# A nanobody against a helical face of inositol-1-monophosphatase

The nanobody in this study covers a patch of helices and adjoining loops on inositol-1-monophosphatase from Thalassospira. The surface mixes exposed aliphatic side chains with polar, acidic and basic ones. All structures and binding effects described here are computed, and however reasonable they seem, none has been measured.

Target sequence: MGDDIKLDLDARFEHARDVIRHAGERAMEYFDGTAGDLEVEAKENPLDMVSIADKNVEAIIRDQIGDSFPEDGFLGEEMGIEKGDNDCLWVIDPIDGTACFVNQMPSWCISIGLVVKGKIELALIYQPVGDELFTAKRGEGAFVNGEPIKASDVKTVGDGPMGLGMSHRTTSDAITPFIKDLLDRKGIFMRNGSGALSMAYAAAGRLIGYYEPHINPWDCMAGILLMQEAGGWANDYLGVPNALEDGAPILTAGPNVAEELRCMTGVSK

Starting nanobody: QVQLQESGGGLVQAGGSLRLSCAASGSISRMIAMTWYRQAPGKQREWVATMFRKRPDDYASSVEGRFTLSRDNAKNTVYLQMNSLKPEDTAVYYCNLDDYSGRYWGQGTQVTVSS

The two are predicted to dock like this:
């Protein structure tokens, strides 16, 4: 029973790794304006191109995973929920960081998480422009391009940059008290435009953590597991009622600043 | 290598109908997507509609309700049925195949809608 379940997850991980790289290659074609037809692509409306890229990249991921694992379900930003016949749910953001994507900036990524019976078991975040593939399997550590990564071990929020996310839905009251508190503690923040990529960077120790007052599940499932497997802390996002439908707050943190950040954000569980 | 050939374009009065075909030189049964674009002279190429292998078809708002995608896997062909045509639908229509082996373009077919 347990060995069969673990073997099935290894097969899913290996396949998803191939899939996310293929999806990344196609996303790069859209990002570059389909390099072979640059003059034609340069005249297309960027917002229409992003919509096409989002949907086609999500279709690649769903079709290639679904062809190998036809009983698995999906939840994705562009195509919504597809209930499977088992407990496996793939949670997909085909392009996280669409503002960067549209404006030809490199800070965007593809995020794939696998949730099984309420637990995140697999994480893959691929940043095609930088060619960085962040991965984790529960209990097996976190990696970038096959090399082990660890969360930042700094002991105060003043000792490294904090990742911060906000959308047009984020009120000033939701975010400015945290920013003020962080600056008063001699911390700084960075907002790169992709929540998933920022959480991968936090798991790699490049940021001390990541906070967003409200985030959708497809932006954070992979980042949560990456941080946990890198020796850090993440809140119990899936424990929030209806998180997969409505979203929830997210806090990921290096192990020695997690308590401080939980107090500052009010994200305690 | 997959080659694509569009056909079925022509001149039609406003309110009329045309059916475009995109015939592939290989199987389309395992395609990721087949997309129709159009481009009028001096204008940007614009997305029209996408047929996915397993997902619902998707249409630009300007054509939704008037254009319908269908396919014939035995003929390796995707169709775009265009009803209630308007002068602003005048363009060269291109198909694009996104397949596991790569992305491929057809040469285009002219659609002209007279008022």
């Amino acid at each position: 029973m347990g060995d069969d379940i673990k073997l099935d997850l290894d097969a899913r991980f290996e396949h998803a790794r191939d899939v996310i790289r293929h999806a990344g290659e196609r996303a790069m074609e859209y990002f570059d304006g389909t390099a072979g037809d640059l003059e034609v692509e340069a005249k297309e409306n960027p917002l229409d191109m992003v919509s096409i890229a989002d949907k086609n990249v999500e279709a690649i991921i769903r079709d290639q995973i679904g062809d190998s694992f036809p009983e698995d379900g999906f939840l994705g930003e562009e195509m919504g929920i597809e209930k499977g016949d088992n407990d496996c749910l793939w949670v997909i953001d085909p392009i996280d960081g669409t503002a960067c994507f549209v404006n030809q900036m490199p800070s965007w990524c593809i995020s794939i998480g696998l949730v099984v019976k309420g637990k995140i078991e697999l994480a893959l975040i691929y940043q095609p422009v930088g060619d960085e593939l962040f991965t984790a399997k529960r209990g097996e550590g976190a990696f970038v391009n096959g090399e082990p990564i660890k969360a930042s071990d700094v002991k105060t929020v003043g000792d490294g940059p904090m990742g911060l996310g906000m959308s047009h839905r984020t009120t000033s009251d939701a975010i400015t008290p945290f920013i003020k508190d962080l600056l008063d503690r001699k911390g700084i923040f960075m907002r790169n435009g992709s929540g998933a990529l920022s959480m991968a960077y936090a798991a790699a120790g490049r940021l001390i953590g990541y906070y967003e007052p409200h985030i959708n599940p497809w932006d954070c499932m992979a980042g949560i597991l990456l941080m946990q497997e890198a020796g850090g802390w993440a809140n119990d996002y899936l424990g929030v009622p209806n998180a997969l439908e409505d979203g929830a707050p997210i806090l990921t943190a290096g192990p020695n600043v997690a308590e401080e950040l939980r107090c500052m954000t009010g994200v305690s569980k | 290598q997959v080659q694509l050939q569009e056909s079925g374009g022509g001149l039609v009065q406003a309110g009329g109908s045309l059916r475009l075909s995109c015939a592939a030189s290989g199987s389309i049964s395992r395609m990721i997507a087949m997309t129709w674009y159009r481009q009028a002279p001096g204008k940007q190429r614009e997305w029209v509609a996408t047929m996915f292998r397993k997902r619902p078809d998707d249409y630009a708002s300007s054509v939704e309700g008037r254009f319908t995608l269908s396919r014939d896997n035995a003929k390796n062909t995707v169709y775009l049925q265009m009803n209630s045509l308007k002068p602003e639908d005048t363009a060269v229509y291109y198909c694009n195949l996104d397949d596991y082996s790569g992305r491929y373009w057809g040469q285009g077919t002219q659609v002209t809608v007279s008022s």

Numbering runs sequentially along each chain, not by an antibody scheme. At the start, the binder's CDR1 rests on target I60, CDR2 spans target residues from K55 to D67 and reaches M79 and E82, and CDR3 lies around target R26. Framework residues Y37 and W47 cover target I52. Each variant is compared with the current lead, initially this starting design.

## 1. R53P/S101H/R103Y

The R53P/S101H/R103Y variant ranks far worse. In the lead, CDR2 residue R53 forms salt bridges with target D63 and D67, while in CDR3, S101 grazes target R26 and R103 lies against R26 and Y30. Proline removes a charge and constrains the backbone, but the variant cannot be placed reliably, and no single swap can be blamed.

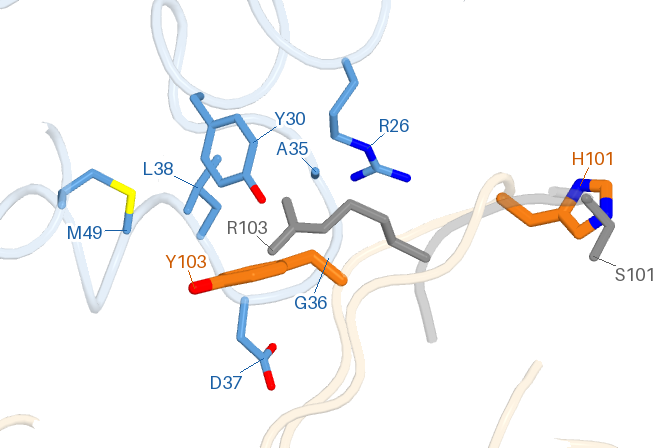
R103Y and S101H near target R26 and Y30, with old side chains gray, new ones orange and target residues blue. Dashes in these pictures mark polar contacts in a single prediction; the text counts only contacts that most of the models share.

## 2. K54Y

With K54Y, predicted binding is sharply reduced. The CDR2 lysine pairs with target D67, and the tyrosine variant has no dependable binding geometry. Losing a positive charge beside this acidic patch is a plausible cause.

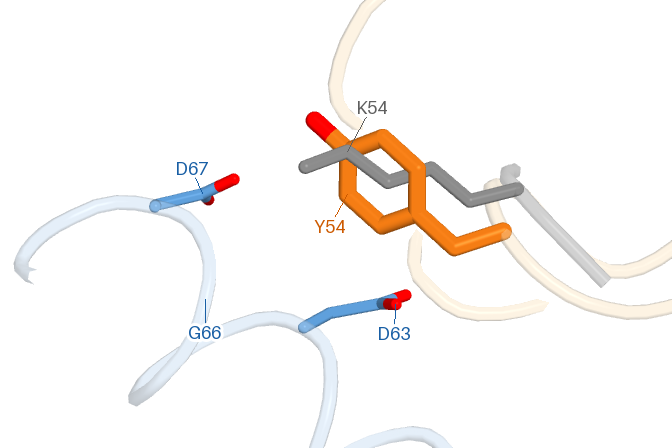
K54Y laid onto the lead's pose, near target D63 and D67.

## 3. R53K

R53K comes out far behind in the prediction. The binder's arginine lies along target D63 and bridges to both D63 and D67, whereas lysine yields no convincing complex. Positive charge alone is apparently insufficient here.

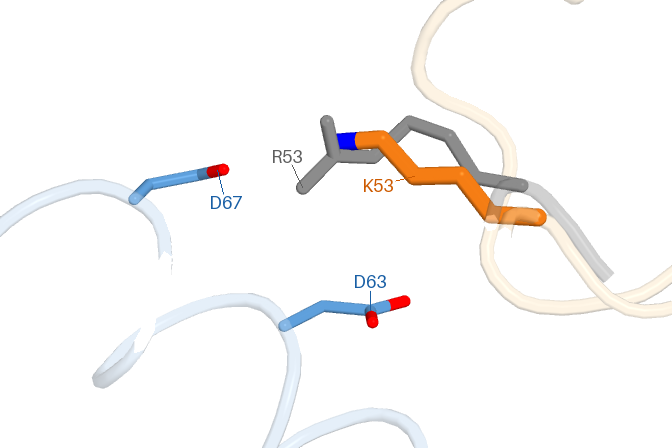
R53K beside target D63 and D67.

## 4. R53Y

R53Y leaves predicted binding essentially unchanged. Tyrosine gives up the salt bridges but still rests against target D63. Elsewhere, binder R45 gains a salt bridge to target E44, while binder Q44 and Y100 lose contact with target K43 and H22, respectively. Since lysine fares so poorly, a broad, flat group may matter more than charge at position 53. The swap is not kept.

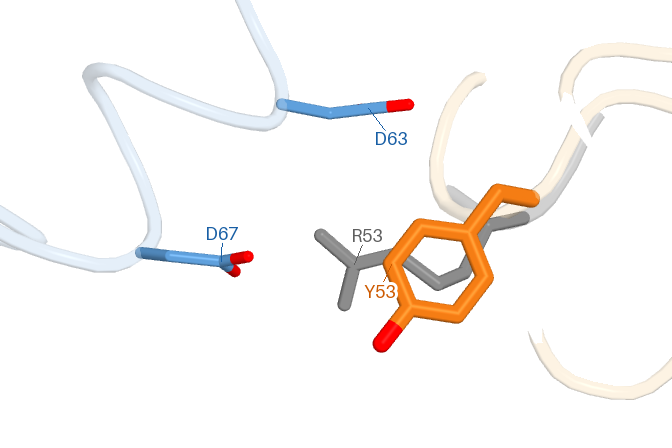
R53Y beside target D63 and D67.

## 5. T35Y/D58E/D99E

The predicted effect of T35Y/D58E/D99E is strongly negative. In the lead, T35 of CDR1 just reaches target N56, D58 of CDR2 pairs with target K55, and the backbone of D99 in CDR3 hydrogen-bonds to target R26. Every replacement is larger and could disturb this fit, but without a trustworthy model the cause stays open.

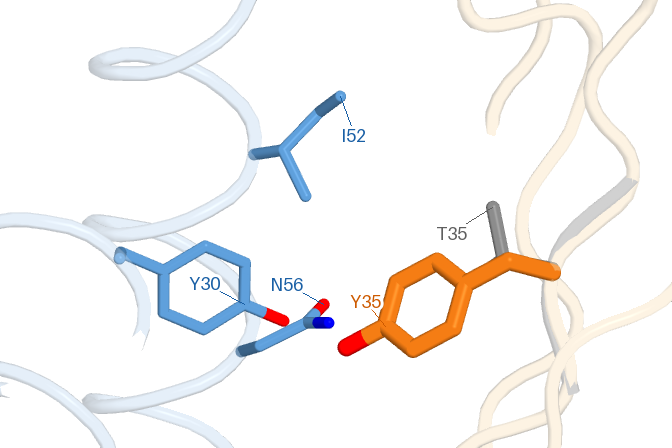
T35Y laid onto the lead's pose, near target Y30, I52 and N56.

## 6. S101R

S101R ranks about the same as the current lead and is not retained. Like serine, arginine at this CDR3 position only brushes target R26. Binder R45 gains a salt bridge with target E44, while binder Y100 loses its packing against target H22 and Q64, changes that may offset each other.

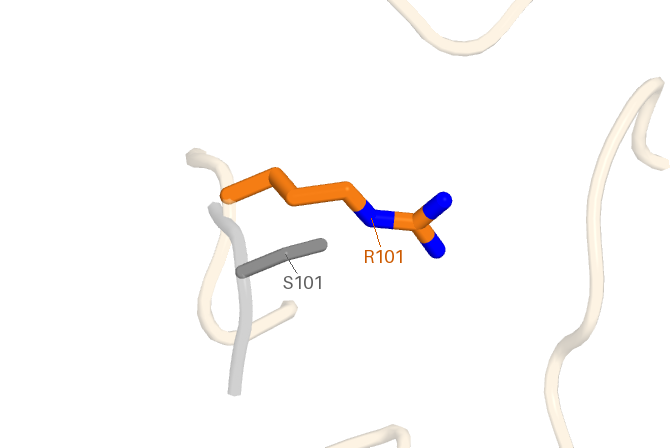
S101R, with no target residue close enough to be drawn.

## 7. D98G

With D98G, the modelled interface deteriorates severely. Glycine removes the CDR3 carboxylate that pairs with target R26, and no reliable pose remains. This suggests that the salt bridge is an anchor, although added loop flexibility could also contribute.

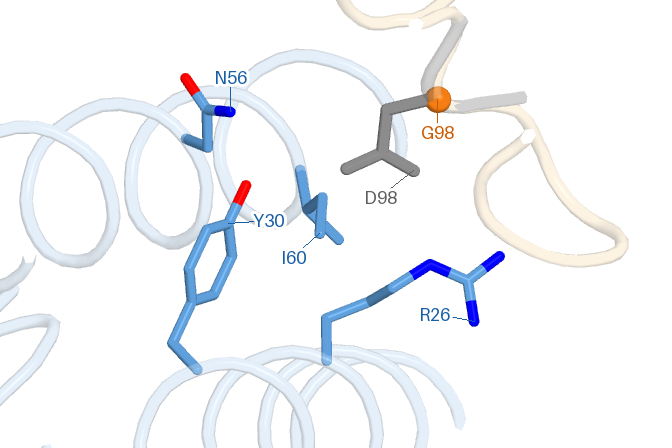
D98G laid onto the lead's pose, near target R26, Y30, N56 and I60.

## 8. A33L/F52Y/Y100G

A33L/F52Y/Y100G ranks far better and becomes the current lead. In CDR1, A33 scarcely reaches target N56, whereas leucine fits against both N56 and I60. In CDR2, F52 contacts target K55, N56, A59 and M79; tyrosine keeps N56 and A59 and adds a hydrogen bond to N56. In CDR3, glycine gives up Y100's packing against target H22 and Q64 and its backbone hydrogen bond to R26.

The pose shifts: binder I32 gains contact with target D63, while framework Y37 and Q44 leave target I52 and K43, respectively. A closer fit around N56 and I60 plausibly explains the gain, but the swaps' contributions cannot be separated.

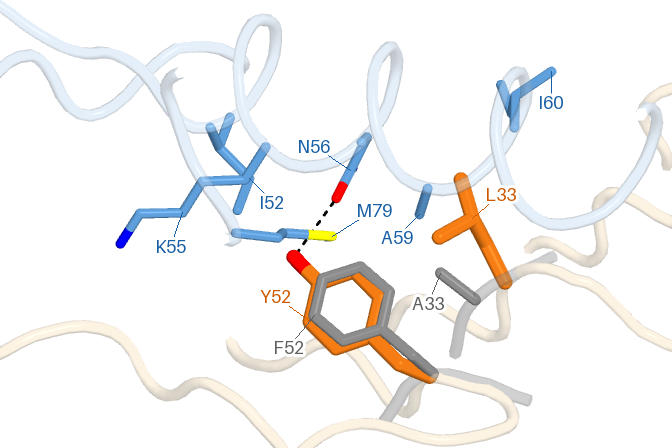
F52Y and A33L near target K55, N56, A59 and I60.

## 9. T50D

T50D falls far behind the new lead in the prediction. The CDR2 threonine makes only glancing contact with target N56, and the aspartate variant finds no credible placement. A charge here may lose hydration without gaining a suitable partner.

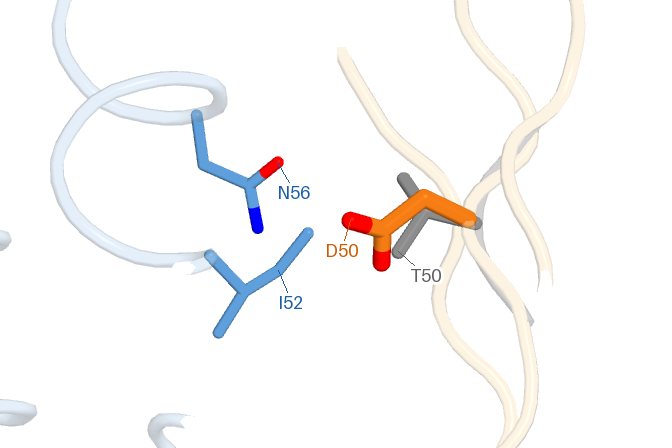
T50D laid onto the lead's pose, near target I52 and N56.

## 10. R53H/D58Q/D98Y

Predicted binding is greatly reduced by R53H/D58Q/D98Y. The swaps remove the charges that link binder R53 to target D63 and D67, binder D58 to target K55, and binder D98 to target R26. No reliable complex emerges, consistent with D98G, though any of these losses could contribute.

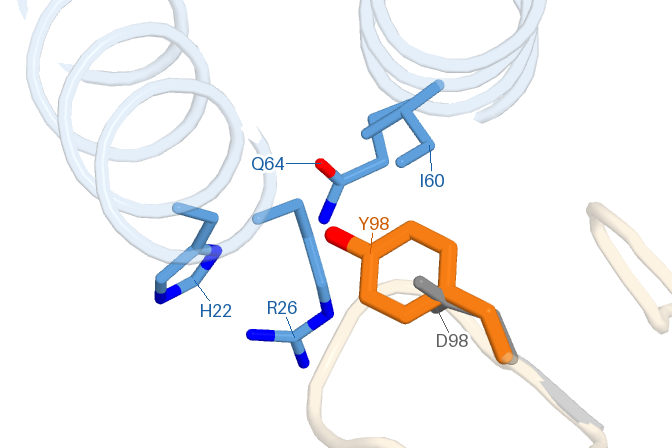
D98Y laid onto the lead's pose, near target H22, R26, I60 and Q64.

## 11. I32L/Y52V/D98I

The I32L/Y52V/D98I variant ranks much worse. In the lead, I32 nestles against target A59, I60 and D63, a fit that leucine might alter. Valine cannot reproduce Y52's hydrogen bond to target N56, nor isoleucine D98's salt bridge to target R26. The variant's geometry is too uncertain to show which matters most.

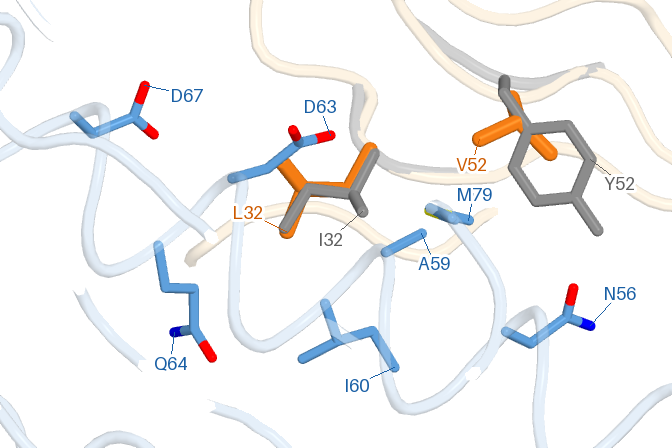
I32L and Y52V laid onto the lead's pose, near target N56, A59, I60 and D63.

## 12. R103L

The predicted effect of R103L is roughly neutral, and the lead stays. Binder R103 now lies against target R26 and forms a salt bridge with E29. Leucine touches both without the charge pairing, while binder D98 gains a hydrogen bond to target H22 and packing with H22 and I60. The bridge to E29 thus appears dispensable.

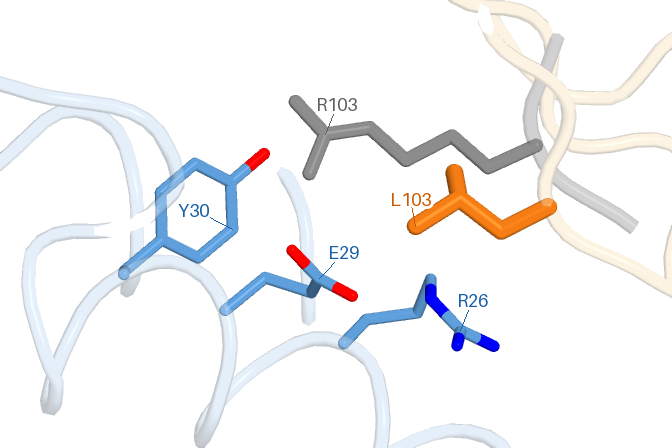
R103L beside target R26, E29 and Y30.

## 13. D57S

D57S improves predicted binding and is carried forward. Neither aspartate nor serine at this CDR2 position touches the target consistently, so the contacts do not explain the gain.

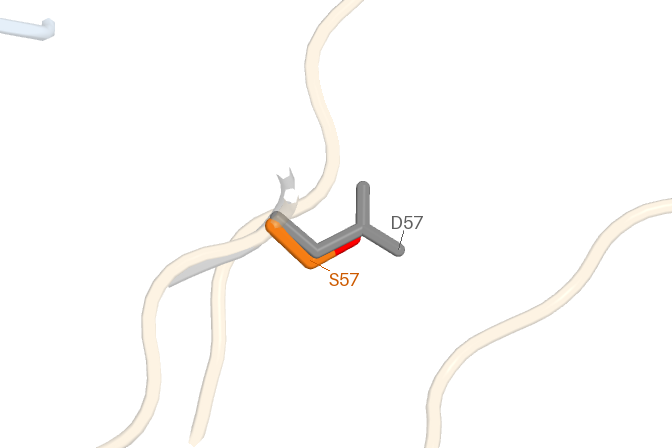
D57S, with the old binder laid onto the new pose and no target residue close enough to be drawn.

## 14. Y52Q/R53E/K54V

Under Y52Q/R53E/K54V, the modelled interface deteriorates drastically. In the lead, Y52 hydrogen-bonds to target N56, R53 pairs with target D63 and D67, and K54 now pairs with target E82. The variant has no well-defined pose. Losing the ring while turning a basic stretch acidic, opposite target carboxylates, is a likely explanation.

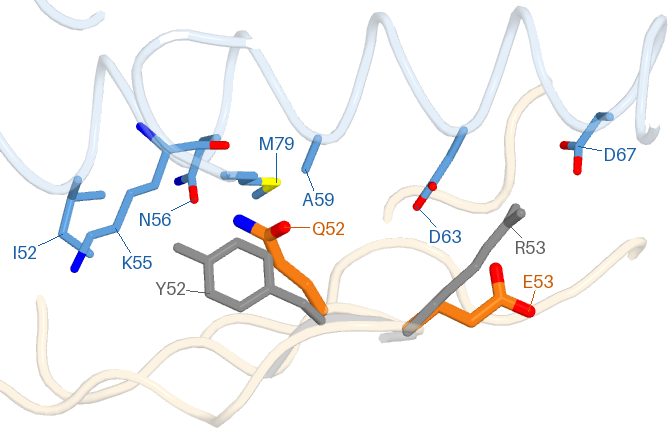
Y52Q and R53E laid onto the lead's pose, near target N56, A59, D63 and D67.

## 15. M31F/G102S/R103S

M31F/G102S/R103S comes out ahead in the prediction and becomes the current lead. Before and after, CDR1 position 31 makes no lasting target contact, and CDR3 position 102 only skims target R26. Serine at 103 gives up arginine's packing against target R26 and its bridge to E29, but also removes a positive charge close to R26.

Framework R45 gains hydrogen bonds to the backbone of target T34 and A35, and framework W47 meets target E39. Reduced repulsion and better framework seating may both help, although removing the charge with R103L was neutral and none of these swaps is tested alone.

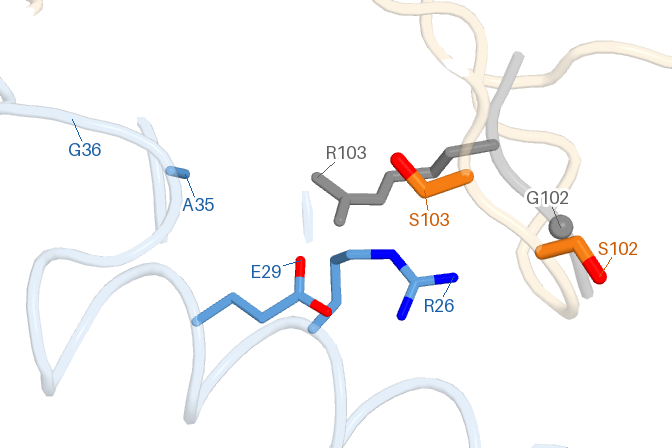
R103S and G102S near target R26, E29, A35 and G36.

## What the target asks of a binder

The best design is variant 15, which combines A33L/F52Y/Y100G, D57S and M31F/G102S/R103S. It ranks far better than the start, and its interface is modelled with confidence.

Final nanobody: QVQLQESGGGLVQAGGSLRLSCAASGSISRFILMTWYRQAPGKQREWVATMYRKRPSDYASSVEGRFTLSRDNAKNTVYLQMNSLKPEDTAVYYCNLDDGSSSYWGQGTQVTVSS

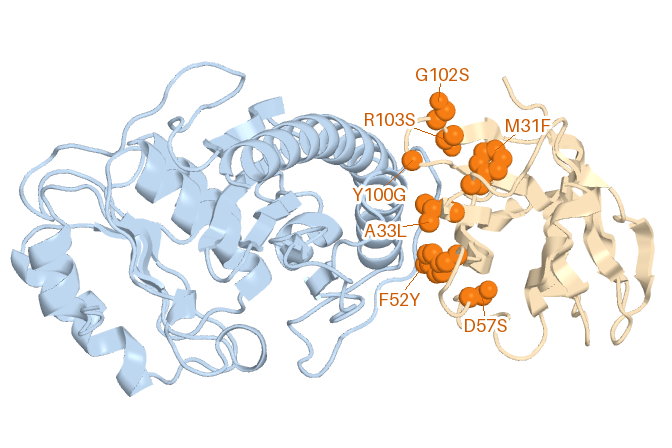
The final complex, with the target pale blue, the binder pale orange and side chains that differ from the start as orange spheres.

At the centre, the predictions favor aliphatic side chains at binder positions 32 and 33 over target I60, with a hydrogen-bonding aromatic at 52 against target N56. Around them they favor complementary charges: binder D98 facing target R26, binder K54 facing target D67 or E82, and binder D58 facing target K55, though D58 is never changed alone. Position 53 accepts arginine or tyrosine against target D63.

Small residues at binder positions 100 to 103 suit the final model, where the G100 backbone hydrogen-bonds to target R26 and S101 bonds to target H22 and Q64. Framework Y37, R45, W47 and S61 hold the target loop from T34 to E39.

The predictions disfavor lysine at binder position 53, tyrosine at 54, aspartate at 50 and loss of the carboxylate at 98. Combined swaps that strip CDR2 of its charge pairings, or enlarge positions 35, 58 and 99 together, also rank poorly.